# Tuning a helical minibinder against an OsmC family protein

The surface this binder covers on its target, an OsmC family protein from Liquorilactobacillus, consists mostly of loops, with strand residues alongside. It mixes glycines and small hydrophobic side chains with polar and charged ones. All structures and binding effects here are inferred by computation, not observed.

Target sequence, possibly one domain of the protein: MAYEVRSILKQVGYQVRSQTGEYTVLADEPVRAGGTAAAPNPVQYLLVALNSCLAITAESIAKNHPEIKLEKFEIVTTGKVKRFADKTSKIAAINVHFNLHTVLAPKEVKTFINSVIKYCTIHSSLDPDIQFNFEIEYL

Starting binder, 88 residues: GEEEEEFEENYNEVYDLFEDEEPNDETLKKFSKTKAFKAVMRHNMKILGGYDEEAFEKYFEKNKKNPVAMFKYFEKKVRKAGEKLKKQ

The two are predicted to dock like this:
């Protein structure tokens, strides 16, 4: 079954209302860009999708591996947009910082995180030319 | 000879000025000197309702020597209006 999202420009700054299944979300832009700052912008939503996928994948793996005992799983992600002379742009770099608490030793945590990244649909779907940097902080 | 033109887009230029960070007075002053500034201020007034192009032109001309203050005043009001309107 394919995912469907329907989006409507609300004509209030850059407010876009989107419906997907039973869910509704809003997007906007900051006021300096002509929006109303009432919701995240599209770049922020891309990072939210990435973090959500990483976190859900981590929980899914941990559910199948009770020895992981995943506690305090937090992801802080930044994205750098590169803008070109022709006025186009793209995300060129994404830094992902994992903060987690687990009974696993650091080598096992790295193996776990590598599996999370491998099975994250959103990460696998992004442009391979994006420079990803992954960092792990053991709590 | 090609007859077709692209629609001009300048929203990425605004983001370049702020380097993806929160604005400060210095970056707002630089922003105020761009082509996009007046268009954004017009858009701000339209968001607040009761839009009248002639009144906007008079207001903008009267206040353009204090552009940072003008922007900050509108930003506060636009954020409040946007929050109310997002539920519609």
């Amino acid at each position: 079954m394919a995912y469907e999202v329907r989006s409507i420009l609300k004509q209030v700054g850059y407010q876009v209302r989107s419906q997907t299944g039973e869910y509704t979300v809003l997007a906007d832009e900051p006021v300096r860009a002509g929006g109303t700052a009432a919701a995240p912008n599209p770049v922020q939503y891309l990072l939210v999708a990435l973090n959500s996928c990483l976190a859900i994948t981590a929980e899914s793996i941990a559910k199948n591996h009770p020895e992981i005992k995943l506690e305090k799983f937090e992801i802080v992600t930044t994205g750098k947009v590169k803008r070109f002379a022709d006025k186009t742009s793209k995300i060129a770099a994404i830094n992902v910082h994992f903060n987690l608490h687990t009974v696993l030793a650091p080598k096992e945590v790295k193996t776990f995180i590598n599996s999370v990244i491998k099975y994250c649909t959103i990460h696998s779907s992004l442009d391979p030319d994006i420079q990803f940097n992954f960092e792990i902080e053991y709590l | 000879g090609e007859e077709e033109e692209e629609f001009e887009e300048n929203y990425n230029e605004v983001y370049d000025l702020f380097e993806d960070e929160e604005p400060n007075d210095e970056t707002l002053k630089k922003f105020s000197k761009t082509k996009a500034f007046k268009a954004v201020m017009r858009h701000n007034m339209k968001i607040l309702g009761g839009y009248d192009e002639e009144a906007f032109e008079k207001y903008f001309e009267k206040n353009k020597k204090n552009p940072v203050a003008m922007f900050k005043y509108f930003e506060k009001k636009v954020r409040k209006a946007g929050e109310k309107l997002k539920k519609q």

Each trial alters the parent sequence, meaning the best design so far. The first parent has no reliably predicted position on the target, so its residues have no contacts to describe.

## Trial 1: L85T

The binder's Leu85, in helix 5, becomes the smaller, polar threonine. Predicted binding stays about where it was. Thr85 hydrogen-bonds to the target's Gln15 and, through its backbone, to Lys10, but these bonds bring no clear gain. The change is not kept.

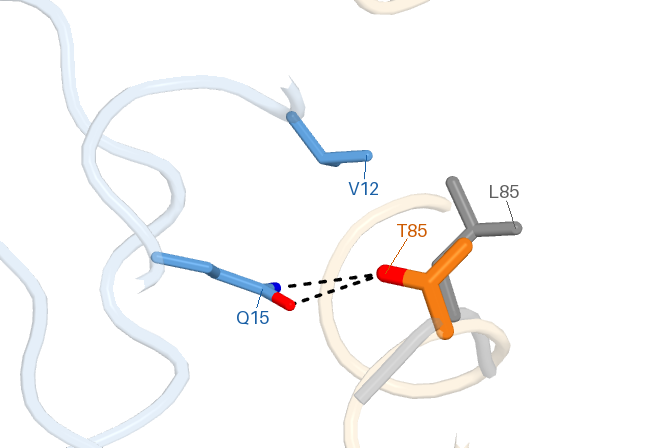
L85T beside target Val12 and Gln15, with the old side chain gray, the new one orange and target residues blue. Dashes in these pictures mark polar contacts in a single prediction; the text counts only contacts that most of the models share.

## Trial 2: E8D

This change shortens the binder's Glu8, in helix 1, while keeping its charge. The modelled complex appears about as stable as the parent's. Its arrangement remains uncertain, and Glu8 stays.

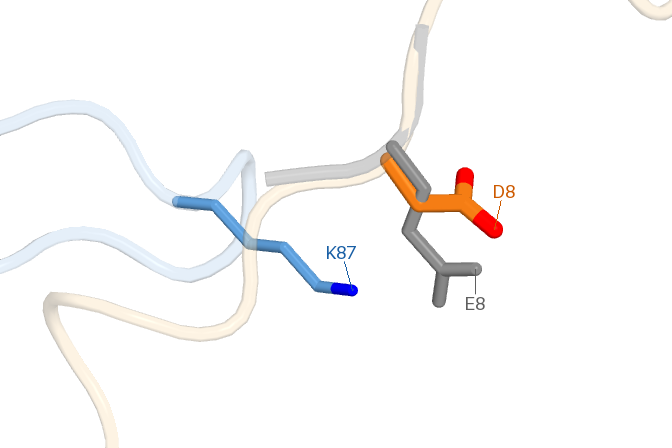
E8D with target Lys87.

## Trial 3: Y11I/N12P/N44L

Three polar binder residues become nonpolar: Tyr11 and Asn12 in helix 1, and Asn44 in helix 3. Predicted affinity stays roughly level. With no dependable placement, there are no contacts to interpret, and the parent stands.

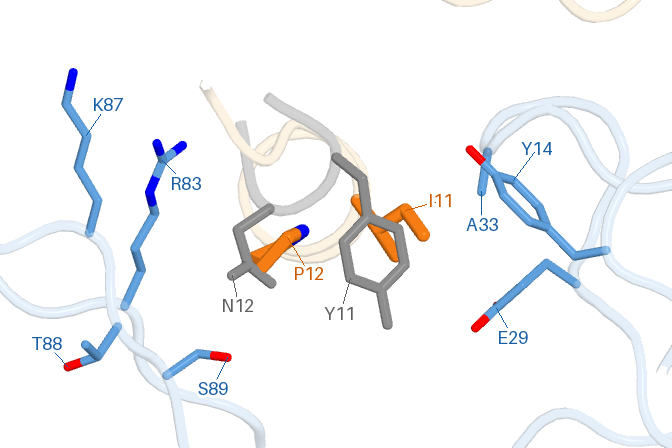
N12P and Y11I near target Glu29, Ala33, Arg83 and Lys87.

## Trial 4: N12M/Y15A/D20E

In the binder's helix 1, Asn12 becomes methionine, Tyr15 loses its ring and Asp20 lengthens. The mutant should bind much as the parent does. It still lacks a clear docking position and is set aside.

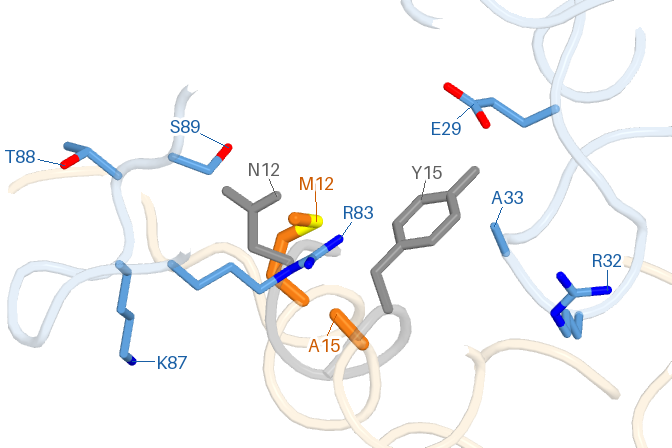
Y15A and N12M near target Glu29, Arg32, Ala33 and Arg83.

## Trial 5: E8N/E9Q/V78I

The binder's Glu8 and Glu9 become neutral amides, and Val78 in helix 5 grows by one carbon. Computed binding hardly moves. The placement stays unresolved, and nothing carries forward.

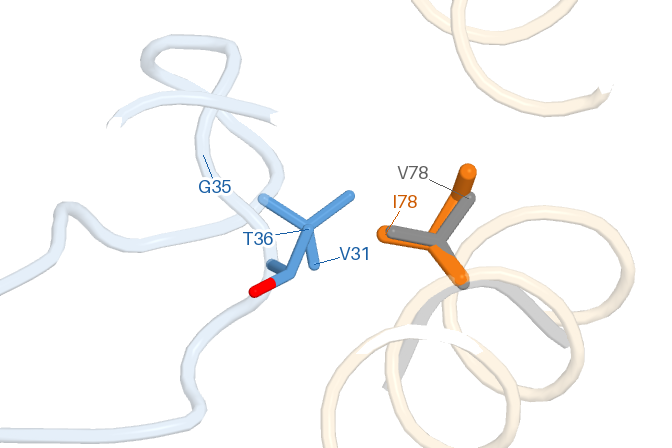
V78I with target Val31, Gly35 and Thr36.

## Trial 6: N12P

Proline replaces the binder's Asn12, this time alone. The complex is predicted to be about as stable as the parent's. Pro12 rests against the target's Lys87, apparently to little benefit, so Asn12 remains.

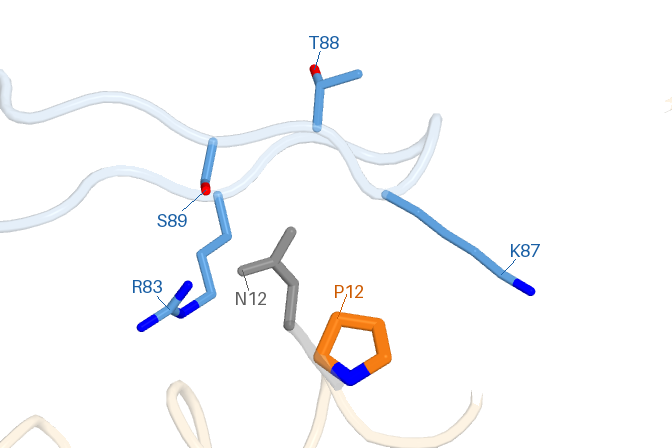
N12P with target Arg83, Lys87, Thr88 and Ser89.

## Trial 7: V14Y/H43T/V78H

The binder's Val14 (helix 1) and Val78 (helix 5) take on aromatic rings, while His43 (helix 3) becomes threonine. Predicted affinity falls. Neither version docks convincingly, so contacts cannot explain the loss, and the changes are dropped.

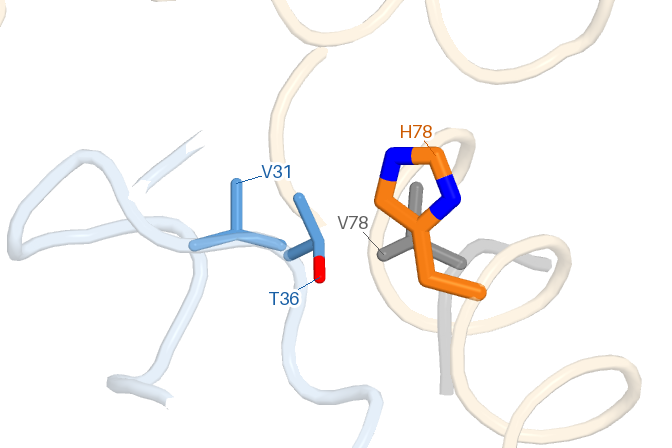
V78H with target Val31 and Thr36, the old binder laid onto the new pose.

## Trial 8: E19Q/H43R/L85T

The binder's Glu19 in helix 1 loses its charge, His43 becomes arginine, and Leu85 again becomes threonine. This mutant should bind more avidly than the parent, and it becomes the new parent sequence.

Gln19 packs against the target's Lys80 and Val81 and hydrogen-bonds to the latter's backbone. Arg43 lies against target Gly13, Tyr14 and Gly34, bonding to both glycine backbones. Thr85 repeats its earlier bonds and also meets target Val12. Long polar side chains plausibly suit such exposed backbone. Since L85T alone was neutral, the gain probably needs at least one of the other changes.

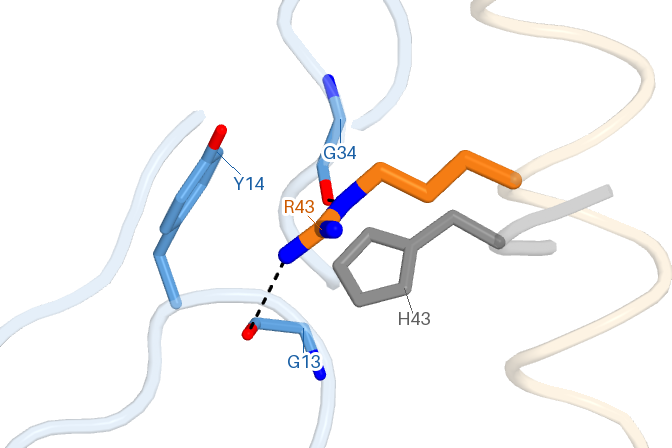
H43R with target Gly13, Tyr14 and Gly34.

## Trial 9: V78W/T85I/K86H

All three sites lie in the binder's helix 5. Val78 packs against target Val31 and Thr36, and Thr85 engages Lys10, Val12 and Gln15. Lys86 lies against target Leu26 and Ala38, with hydrogen bonds to Arg17 and the Ala38 backbone.

Predicted binding drops sharply, and the binder no longer has a well-defined position. Tryptophan may be too bulky, and isoleucine lacks threonine's hydroxyl, but no single change can be blamed. The parent stands.

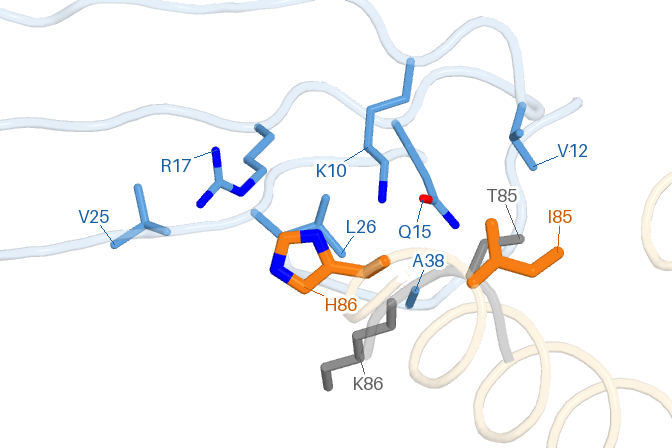
K86H and T85I near target Lys10, Val12, Gln15, Arg17, Leu26 and Ala38.

## Trial 10: F18Y/F71H/G82E

The binder's Phe18 (helix 1) and Phe71 (helix 5) both lie against target Arg32, and Phe71 also touches Val31. The backbone of binder Gly82, in helix 5, hydrogen-bonds to target Gln15.

The modelled complex appears less stable than the parent's, and its docking becomes uncertain. More polar rings may pack less well, or glutamate may crowd the close approach that glycine allows. None is kept.

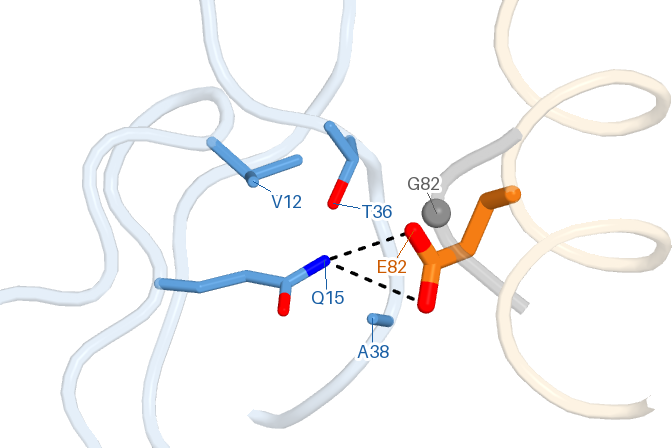
G82E with target Val12, Gln15, Thr36 and Ala38.

## Trial 11: Y11I

The binder's Tyr11 packs against and hydrogen-bonds to target Glu29. With isoleucine here, predicted affinity rises greatly, and the change carries forward.

Ile11 sits against target Ala33. The binder's Tyr15 leaves target Val81, takes over the Glu29 contacts and also reaches Ala33, while binder Arg43 gives up its two glycine bonds. The smaller side chain seems to let helix 1 settle more snugly on this loop. The same change brought no gain in trial 3, with different companions and a different parent, so context probably matters.

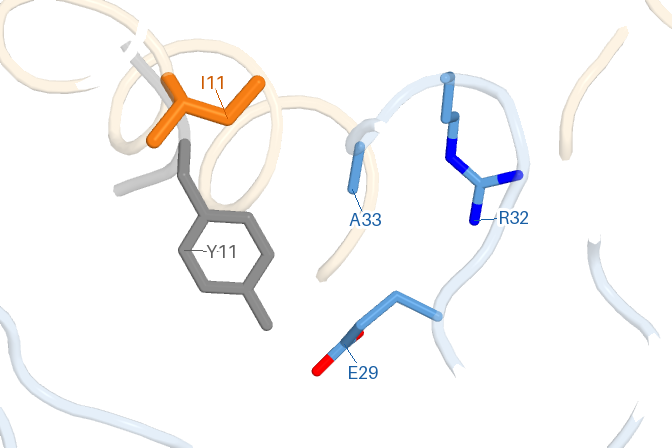
Y11I with target Glu29, Arg32 and Ala33.

## Trial 12: N12P/N44L

The binder's Asn12 rests on target Arg83, and its Asn44 only grazes Val31. The mutant should bind far less avidly than the parent, and it is discarded.

Pro12 makes no lasting contact, while Leu44 packs against target Val31 and Gly34. Binder Arg43 regains its glycine bonds, but Tyr15 loses its packing on target Glu29, Ala33 and Arg83. Proline may disturb helix 1, or leucine may shift the loop's fit. Either cost could have been hidden in the poorly placed starting design.

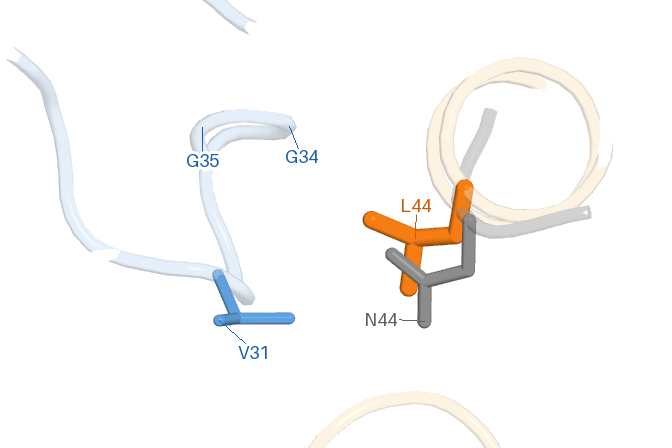
N44L with target Val31, Gly34 and Gly35.

## Trial 13: N44L/K87D

The binder's Asn44, at the edge of target Val31, again becomes leucine. Its own Lys87, a loop residue with no persistent contact, becomes aspartate. Predicted binding goes down steeply, so the parent stays.

Leu44 again meets target Val31 and Gly34, and Asp87 just brushes Lys10. Binder Glu9 gains packing on target Lys87, and Arg43 trades its bond with target Tyr14 for the glycine backbones. Binder Asp20 loses its salt bridge to target Lys80, and Lys86 its bond to Ala38. Shared by two large losses, Leu44 is the natural suspect, though it is never tested alone.

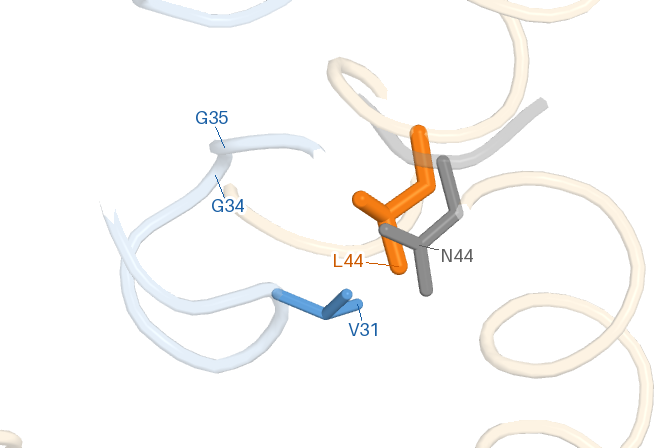
N44L beside target Val31, Gly34 and Gly35.

## Trial 14: D52N/A81V

Neither the binder's Asp52, in a loop, nor its Ala81, in helix 5, holds a steady contact with the target. With both changed, the predicted complex appears more stable, and this becomes the parent sequence. Asn52 still makes no lasting contact, and Val81 only skims target Val12, so the contacts do little to explain the gain.

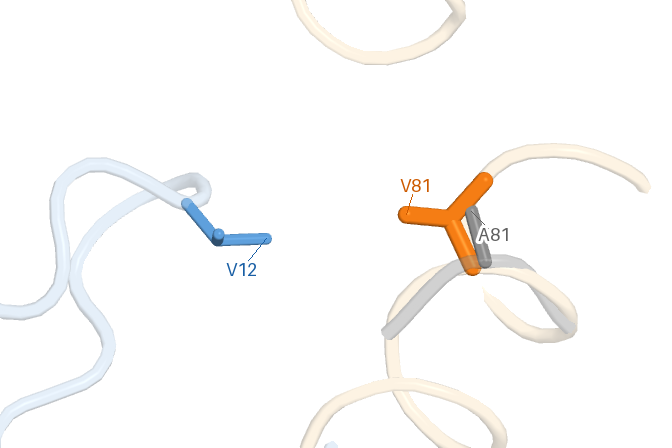
A81V with target Val12.

## Trial 15: K86P/Q88L

The binder's Lys86 lies against target Ala38, and the backbone of its terminal Gln88 bonds to Lys10 and Arg17. Predicted affinity falls, and neither change is kept.

The Pro86 backbone now bonds to target Lys10, while Leu88 keeps the Arg17 bond and touches Thr24. Binder Thr85 loses its bonds to target Lys10 and Gln15, merely packing on the latter, and binder Phe7 leaves target Tyr14. Proline may distort the end of helix 5, though its effect cannot be separated from leucine's.

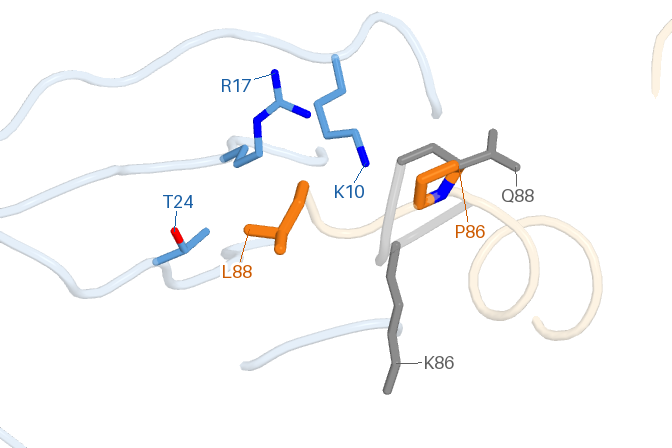
Q88L and K86P with target Lys10, Arg17 and Thr24, the old binder laid onto the new pose.

## Trial 16: F7Y/R43F

The binder's Phe7, in helix 1, packs against target Tyr14, Ala33 and Gly34, and its Arg43 hydrogen-bonds to Tyr14. The mutant should bind less avidly, so the parent stands.

Tyr7 still packs on Tyr14 and hydrogen-bonds to it and to the Ala33 backbone, but loses its packing on Ala33 and Gly34. Phe43 holds no steady contact. The new bonds apparently do not repay what is lost.

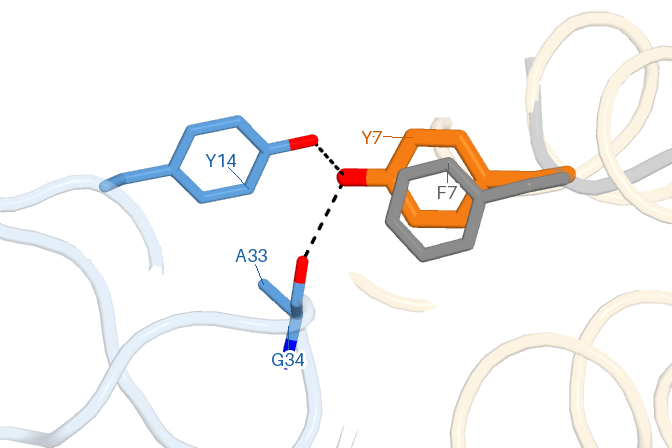
F7Y with target Tyr14, Ala33 and Gly34.

## What this target wants

The best design comes from trial 14 and carries Y11I/E19Q/H43R/D52N/A81V/L85T. It is predicted to bind far better than the start, with a confidently modelled interface.

Final binder: GEEEEEFEENINEVYDLFQDEEPNDETLKKFSKTKAFKAVMRRNMKILGGYNEEAFEKYFEKNKKNPVAMFKYFEKKVRKVGEKTKKQ

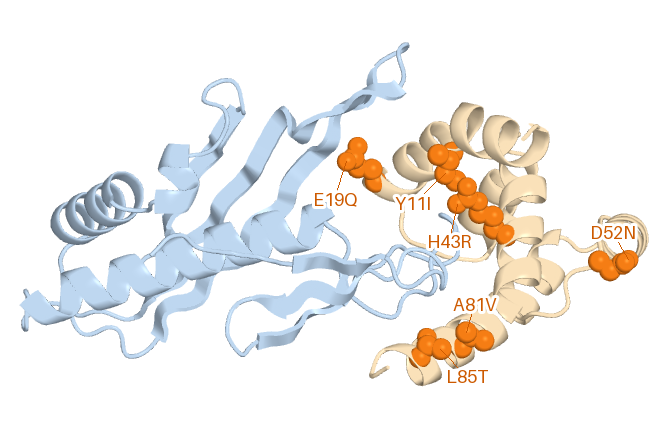
The whole final complex, with the target pale blue, the binder pale orange and side chains that differ from the start as orange spheres.

The predictions favor hydrophobic cover for the target's loop from Val31 to Thr36. Binder Phe7 and Ile11 meet Ala33; Val14, Phe18, Phe31, Val40 and Phe71 surround Arg32; and Val78 lies on Val31 and Thr36. The best-supported single choice is a compact hydrophobic side chain at position 11, with the binder's Tyr15 bonding to target Glu29.

Around this patch, the models favor polar partners. Binder Asp16 and Asp20 form salt bridges with target Arg83 and Lys80. Binder Gln19, Arg43 and Thr85 hydrogen-bond to the target's Val81 backbone, Tyr14 and Gln15, respectively.

The predictions argue against leucine at binder position 44, rings at 78, more polar rings at 7, 18 and 71, glutamate at 82, phenylalanine at 43, and proline at 12 or 86 in the docked binder. These cautions are tentative, because each of the losses involves several changes at once.